# Mutating a minibinder against a Burkholderiaceae antitoxin

The target is an antitoxin from Burkholderiaceae: MATIAFHPSGVAHPRQAEFAILEQLLATRVRSGADLAELASARVDVGVIDRLSERGLKSDELAFIIPRRTLSHRRQAHERLSPEESDKAIRLARIVAQASATFGDPDKAMAWLRSGLQRFGGRTSLDMASTEHGARLVEEALTQIDEGYFA

The starting binder has 67 residues: SPEEAEIARLKRRVRRLMREAFRLDPGDPDLLLAVSIKVDNDDITVEQLQAMEAFLLRILRRYAEAQ

Predicted structure:
């Protein structure tokens, strides 16, 4: 059973959809950020690449996680992603989950992730997500949209 | 239903304000893009539409005051 983080000052439901999508992408329970750190160290199953692809991500958008030849080897040998590859996969999965919850539809989330934004100098959120710092900026933008930065 | 009627009215208002904001370019283009994508969600709520309306009115008022 998955445990959802609780936000005492607000309603818990704004992030429940995000966590459900994240758990589906990672094929594991996620109760906290500490669980994500543990998952990276314990190594993510290669199926995460397939699940991200099923959400509409293309192979060139996933290549920064793991090269194609290495992925084929991992599948053939029944190995999990390395810790570094796992960290990259988790980072992208978090952004896909957050965008999907924020926009309420996977196609709309992908359209937004592929749109050039002024705050990124015309680069897309998906391009920004390939680095740790860029991913943080994307997460901040999605949070502003979802928490009503409109105020 | 009464809720569906209110959602339709709010969507019309938000769309009208978005058209004005795109014309005047009052700032916050990344957030304006996000509103334009979300306003057509089938499961959008009255609360979300009201927040969008408030945002659009705020940026348009700031623009008008800066003129």
């Amino acid at each position: 059973m998955a445990t959802i983080a609780f936000h005492p000052s607000g309603v818990a439901h704004p992030r429940q959809a995000e966590f459900a999508i994240l758990e589906q992408l990672l094929a594991t329970r996620v109760r906290s950020g500490a669980d994500l750190a543990e998952l990276a160290s314990a190594r993510v199953d290669v199926g995460v690449i397939d699940r991200l692809s099923e959400r509409g991500l293309k192979s060139d958008e996933l290549a920064f996680i793991i090269p194609r030849r290495t992925l084929s080897h991992r599948r053939q040998a029944h190995e999990r992603l390395s810790p570094e590859e796992s960290d990259k996969a988790i980072r992208l999965a978090r952004i896909v989950a957050q965008a999907s919850a924020t926009f309420g539809d996977p196609d709309k989330a992908m359209a937004w992730l592929r749109s050039g934004l002024q705050r990124f100098g015309g680069r897309t959120s998906l391009d920004m997500a390939s680095t740790e710092h860029g991913a943080r900026l994307v997460e901040e933008a999605l949070t502003q949209i979802d928490e009503g930065y409109f105020a | 239903s009464p809720e569906e009627a209110e959602i339709a009215r709010l969507k019309r208002r938000v769309r009208r304000l978005m058209r004005e904001a795109f014309r005047l370019d009052p700032g916050d283009p990344d957030l304006l893009l996000a509103v334009s994508i979300k306003v057509d969600n089938d499961d959008i709520t009255v609360e979300q539409l009201q927040a969008m309306e408030a945002f659009l009115l705020r940026i348009l008022r700031r623009y008008a005051e800066a003129q």

The target site combines hydrophobic residues (Phe103, Trp112, Ile145), a loop around Gln118 and Arg119, and a tail containing Tyr149 and Phe150. The binder meets it mainly with helix 2, helped by the following loop and helix 3.

All structures and binding outcomes here are computed, not measured. Each step mutates the baseline, the best design so far, and is compared with it.

## I37L

Q: The binder's Ile37, in helix 2, rests against target Phe103, Lys108 and Trp112. Would I37L disrupt predicted binding?

A: No, modelled binding looks undisturbed, and the baseline stays. Leucine, similarly sized and hydrophobic, touches the same residues. The salt bridge from binder Asp30 to target Arg119 disappears at no evident cost.

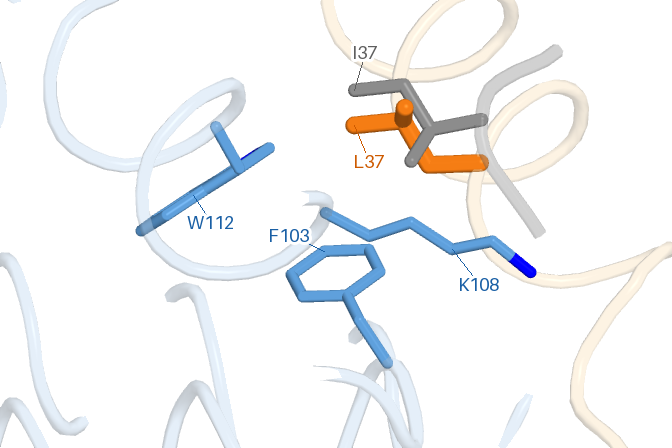
I37L beside Phe103, Lys108 and Trp112, with the old side chain gray, the new one orange and target residues blue. Throughout, dashed lines are the polar contacts of just the one model drawn; the description keeps to bonds found in a majority of the models.

## D30Y

Q: Binder Asp30, in helix 2, touches target Leu117, hydrogen-bonds to the backbone of Gln118 and Arg119, and forms that salt bridge. Can I order D30Y without worrying about losing binding?

A: No, binding is predicted to drop, and no reliable pose emerges. A bulky ring probably cannot replace a compact carboxylate that accepts backbone hydrogen bonds. Aspartate stays.

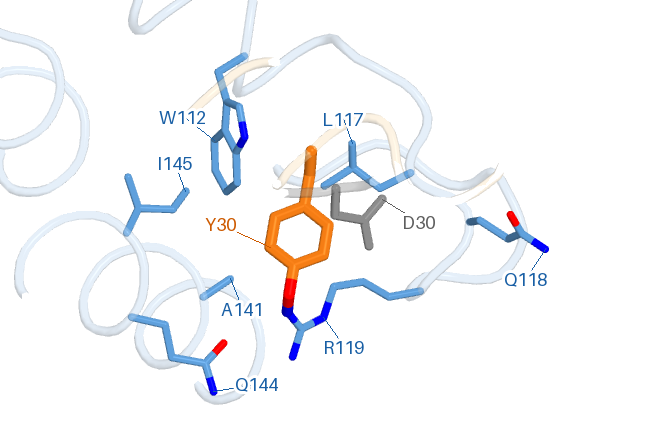
D30Y with target residues including Leu117, Gln118 and Arg119.

## F55E

Q: Binder Phe55, in helix 3, lies against target Phe150. How does F55E compare with the baseline in predicted affinity?

A: It falls short and is dropped. Its placement is uncertain, but a charged glutamate is plausibly a poor neighbour for an aromatic ring.

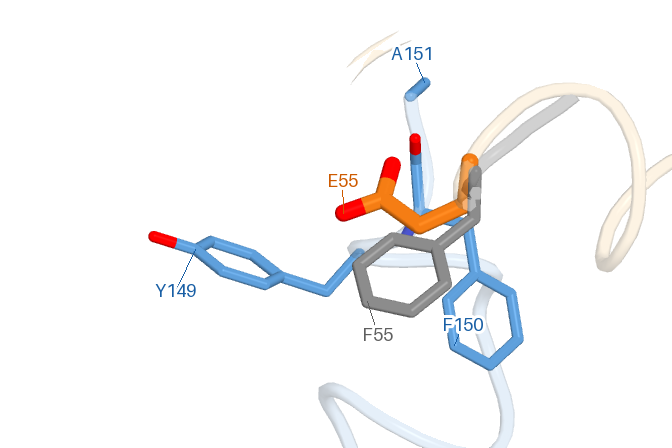
F55E laid onto the earlier pose, near target Tyr149, Phe150 and Ala151.

## A34I and F55V

Q: Binder Ala34, in helix 2, touches target Phe103 and Ile145, while Phe55 meets Phe150. Do A34I and F55V together improve predicted binding?

A: No, the modelled binder is far worse, with no dependable pose, and is set aside. Isoleucine may crowd a tight spot and valine may not reach Phe150, but their effects cannot be separated.

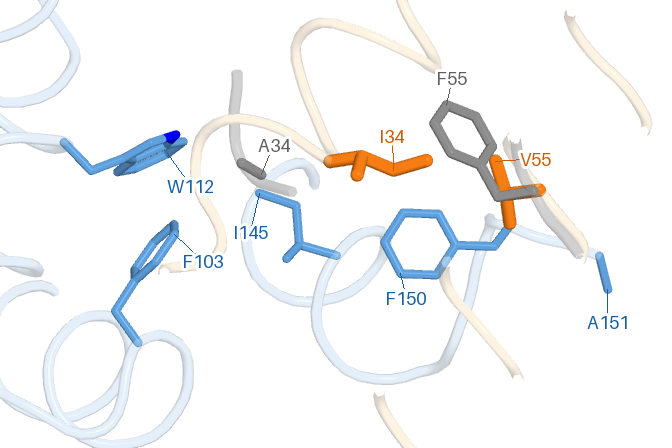
A34I and F55V laid onto the earlier pose, near target Phe103, Ile145 and Phe150.

## S36D

Q: Binder Ser36, in helix 2, has no consistent target contact. Is S36D predicted to bind less well than the baseline?

A: Yes, less well, so serine stays. The predicted pose is uncertain, and contacts offer no explanation. Aspartate's poor fit within helices may contribute.

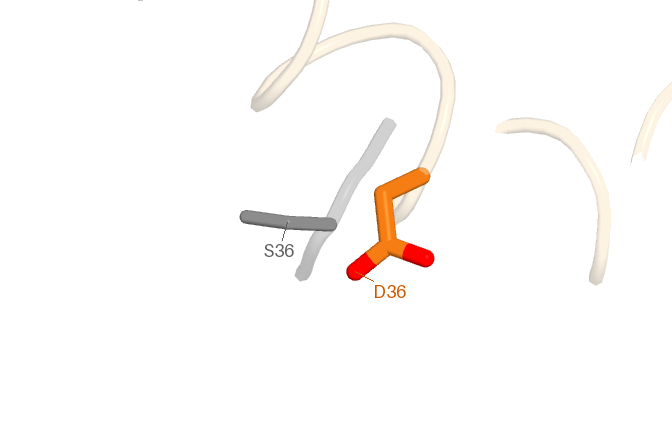
S36D, with no target residue near enough to draw.

## K38Y

Q: Binder Lys38, in helix 2, hydrogen-bonds to the backbone of target Thr102 and leans on Phe103. Would K38Y disrupt predicted binding?

A: Yes, severely, and it is discarded. The model cannot place the binder with confidence. Lysine's flexible chain and charged tip probably supply something a rigid ring cannot.

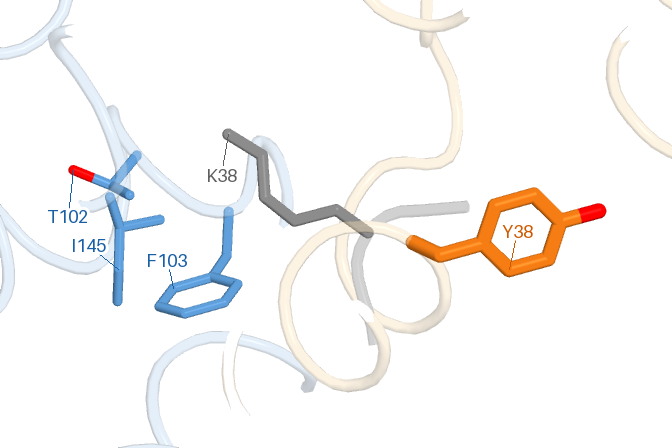
K38Y laid onto the earlier pose, near target Thr102, Phe103 and Ile145.

## D43V

Q: Binder Asp43, in the loop after helix 2, only grazes target Gly104. Can I order D43V and expect to keep binding?

A: Yes, predicted binding improves, and this becomes the baseline. Valine has no lasting target contact, but binder Lys38 gains a salt bridge to target Asp146, and binder Met52 meets target Phe150. The benefit may be indirect, through a resettled loop or reduced negative charge.

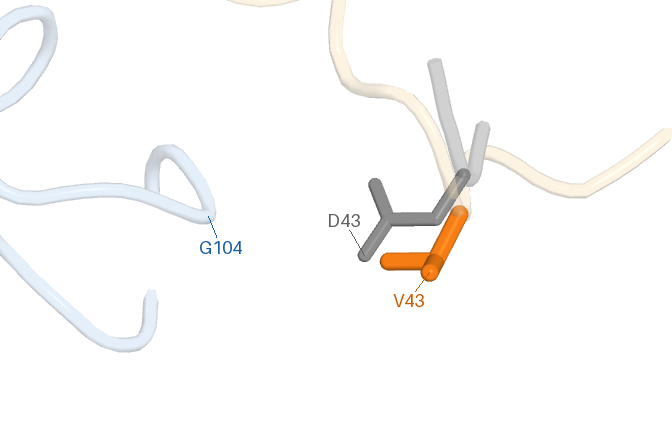
D43V near target Gly104.

## I37L with Val43 present

Q: Binder Ile37 still contacts target Phe103, Lys108 and Trp112. How does I37L compare in predicted affinity with this baseline?

A: It falls short, so isoleucine stays. Leucine keeps those partners, and binder Thr45 reaches target Val11. However, binder Asp30, Leu31 and Ala34 lose packing against target Arg119, Ile145 and Phe103, respectively. Leucine's different branching may nudge the helix, at a cost that depends on the surrounding sequence.

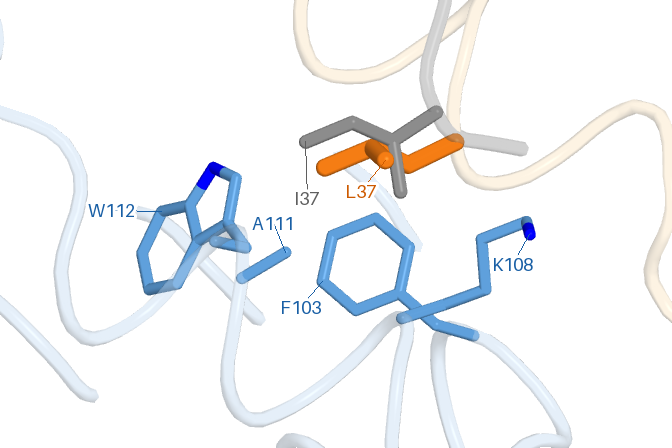
I37L among target Phe103, Lys108, Ala111 and Trp112.

## K38L

Q: Binder Lys38 now touches target Phe103 and pairs with Asp146. Does K38L make a better binder in the model?

A: No, a far worse one by prediction, with no trustworthy pose. Lysine stays. Like tyrosine, leucine offers hydrophobic surface without a positive charge, suggesting that the amino group matters, whether it meets target Thr102 or Asp146.

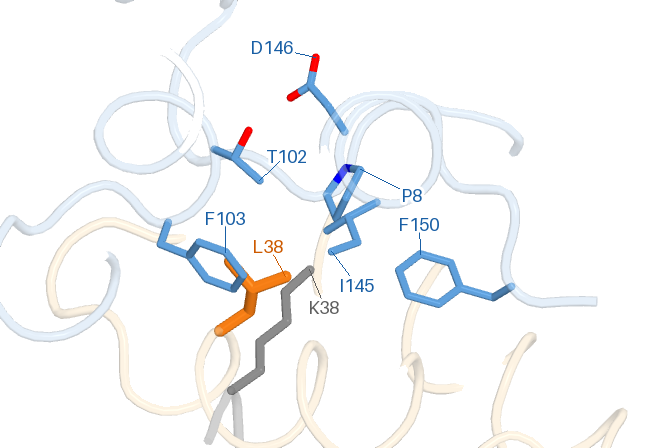
K38L with target residues including Thr102, Phe103 and Asp146.

## N41S and A51G

Q: Binder loop residue Asn41 hydrogen-bonds to the backbone of target Phe103, and Ala51 in helix 3 touches target Phe150. Is the N41S, A51G variant predicted to bind less well?

A: No, it is predicted to bind better, and both mutations carry forward. Serine keeps the hydrogen bond, while glycine only brushes target Phe150 and Ala151. Binder Val43 now meets target Gly104, though binder Leu31, Ala34 and Asp40 lose contacts with target Ile145, Phe103 and Lys108, respectively. Smaller side chains may let the binder reseat, but neither mutation can be credited alone.

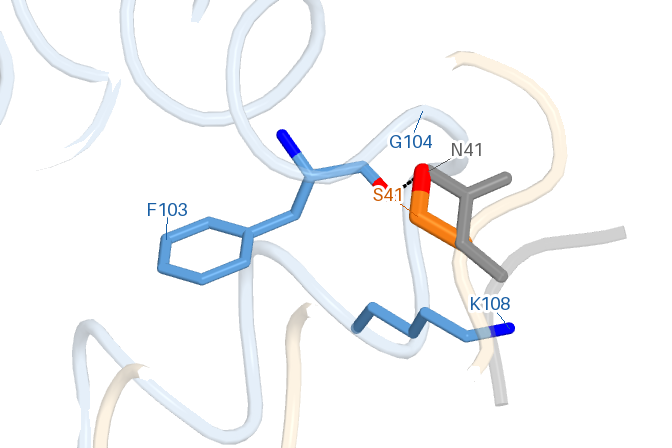
N41S beside target Phe103, Gly104 and Lys108.

## L31K and D42E

Q: Binder Leu31, in helix 2, lies against target Tyr149 and Phe150, while loop residue Asp42 has no regular partner. Would L31K with D42E disrupt predicted binding?

A: No, modelled binding is enhanced, and both join the baseline. Lys31 keeps the packing and adds hydrogen bonds with Tyr149, involving the backbone of each. Glu42 stays unengaged. Binder Leu33 reaches target Ser115, and Asp30 loses its salt bridge. Lysine's long stem and polar tip plausibly suit the target's tail, although D42E may contribute.

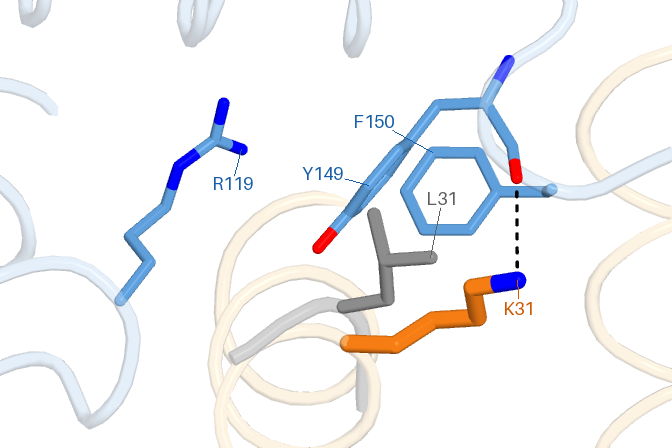
L31K near target Arg119, Tyr149 and Phe150.

## D28N and E47R

Q: Binder loop residue Asp28 skims target Tyr149, and Glu47 in helix 3 has no stable target contact. Can I order D28N with E47R and expect to keep binding?

A: No, predicted binding drops, so neither is kept. Asn28 has no steady partner, Arg47 just reaches target Glu147, and binder Lys38 pairs with target Asp146. These contacts do not explain the decline.

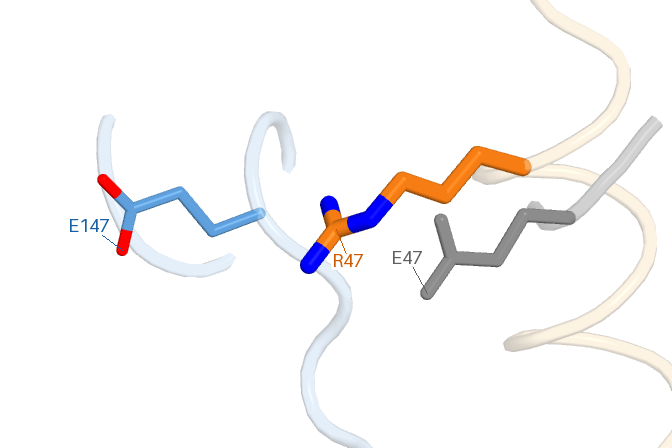
E47R near target Glu147.

## A34G

Q: Binder Ala34 now sits against target Ile145 and Phe150. How does A34G compare with the baseline in predicted affinity?

A: It falls far short, without a credible pose, and alanine stays. Glycine removes a packing methyl group and may loosen the helix. Together with the earlier isoleucine variant, which also carried F55V, this hints at a snug, alanine-sized space.

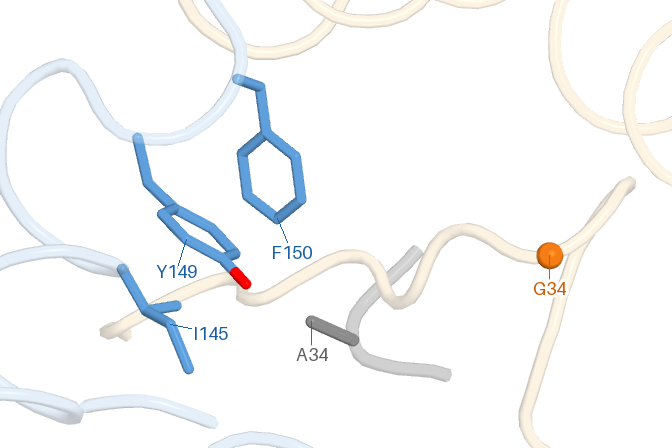
A34G laid onto the earlier pose, near target Ile145, Tyr149 and Phe150.

## V35I and I44V

Q: Binder Val35, in helix 2, touches target Phe150, while loop residue Ile44 has no persistent target contact. Do V35I and I44V improve predicted binding?

A: No, modelled binding is about the same, and the baseline stands. Ile35 still meets Phe150, Val44 stays unengaged, and binder Lys38 pairs with target Asp146. Both swaps preserve branched hydrophobic chemistry, which probably explains the tolerance.

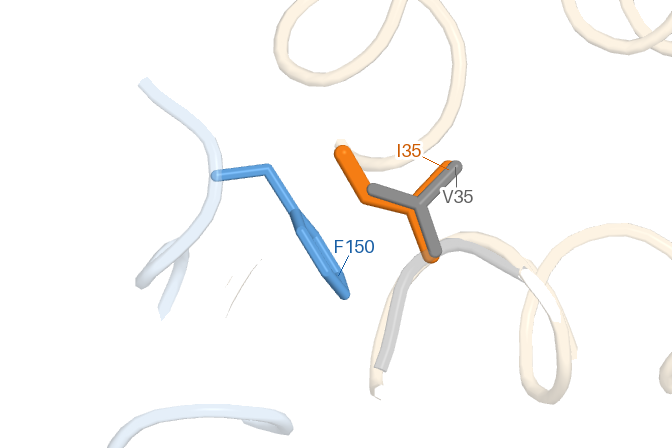
V35I against target Phe150.

## K31A and E47R

Q: Binder Lys31 hydrogen-bonds with target Tyr149 and lies along it and Phe150, while Glu47 lacks a steady partner. Is the K31A, E47R variant predicted to bind less well?

A: Yes, less well, and it is not kept. Ala31 merely grazes Phe150, and binder Leu33 leaves target Ser115. Arg47 touches target Glu147 and hydrogen-bonds to its backbone. Losing lysine's reach is a plausible cause, but E47R appears in both variants that try it and both decline, so it may share the blame.

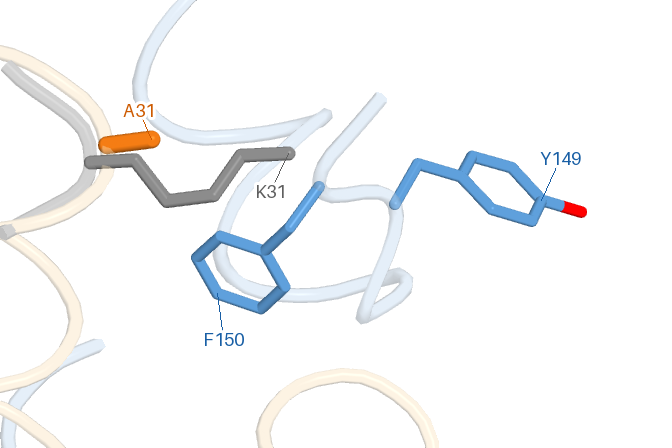
K31A near target Tyr149 and Phe150.

## K31M and L33V

Q: Binder Lys31 engages target Tyr149 and Phe150, and Leu33, also in helix 2, touches target Ser115. Would K31M with L33V disrupt predicted binding?

A: Yes, modelled binding is badly disrupted, and the baseline stays. The binder shifts: Met31 contacts target Ile145, Tyr149 and Phe150 without hydrogen bonds, Val33 meets target Leu117, and Asp30 regains its salt bridge. The missing hydrogen bonds or valine's shorter, helix-unfriendly shape could be responsible.

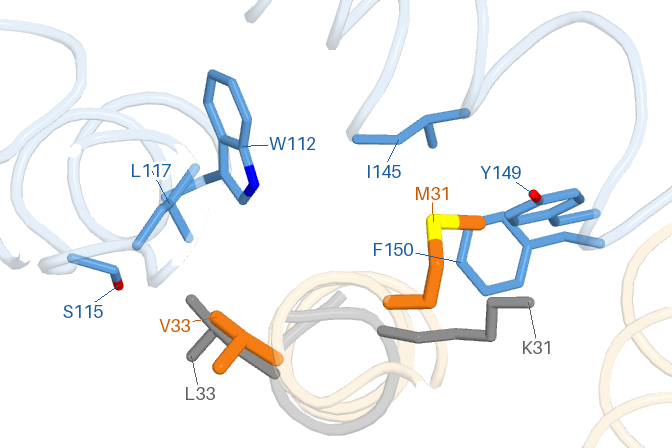
K31M and L33V among target Ser115, Leu117, Ile145, Tyr149 and Phe150.

## The resulting design

The best design carries L31K, N41S, D42E, D43V and A51G: SPEEAEIARLKRRVRRLMREAFRLDPGDPDKLLAVSIKVDSEVITVEQLQGMEAFLLRILRRYAEAQ

It is predicted to bind far better than the start, with a confidently modelled interface.

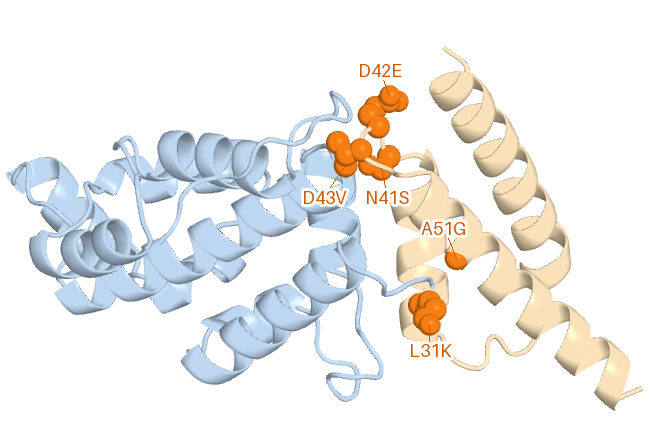
The whole final complex, with the target pale blue, the binder pale orange and side chains that differ from the start as orange spheres.

## What this target wants

The predictions favor a helix that combines close hydrophobic packing with hydrogen bonds to the target's backbone. On the binder, that means compact Asp30 at the target's Gln118–Arg119 loop, long, polar-tipped Lys31 at Tyr149, and Lys38 at Thr102 and Phe103. Small Ala34 fits against target Ile145 and Phe150, and branched Ile37 against Phe103 and Trp112.

Target Phe150 gathers hydrophobic partners, including binder Met52 and valine or isoleucine at 35. In the binder's loop, the models favor valine over aspartate at 43 and accept a small hydrogen-bonding serine at 41.

They argue against a bulky ring at binder position 30, glycine and possibly larger residues at 34, tyrosine or leucine at 38, and acidic residues at 36 or 55. Salt bridges to target Arg119 and Asp146 come and go without tracking the outcomes, so they are a poor guide on their own.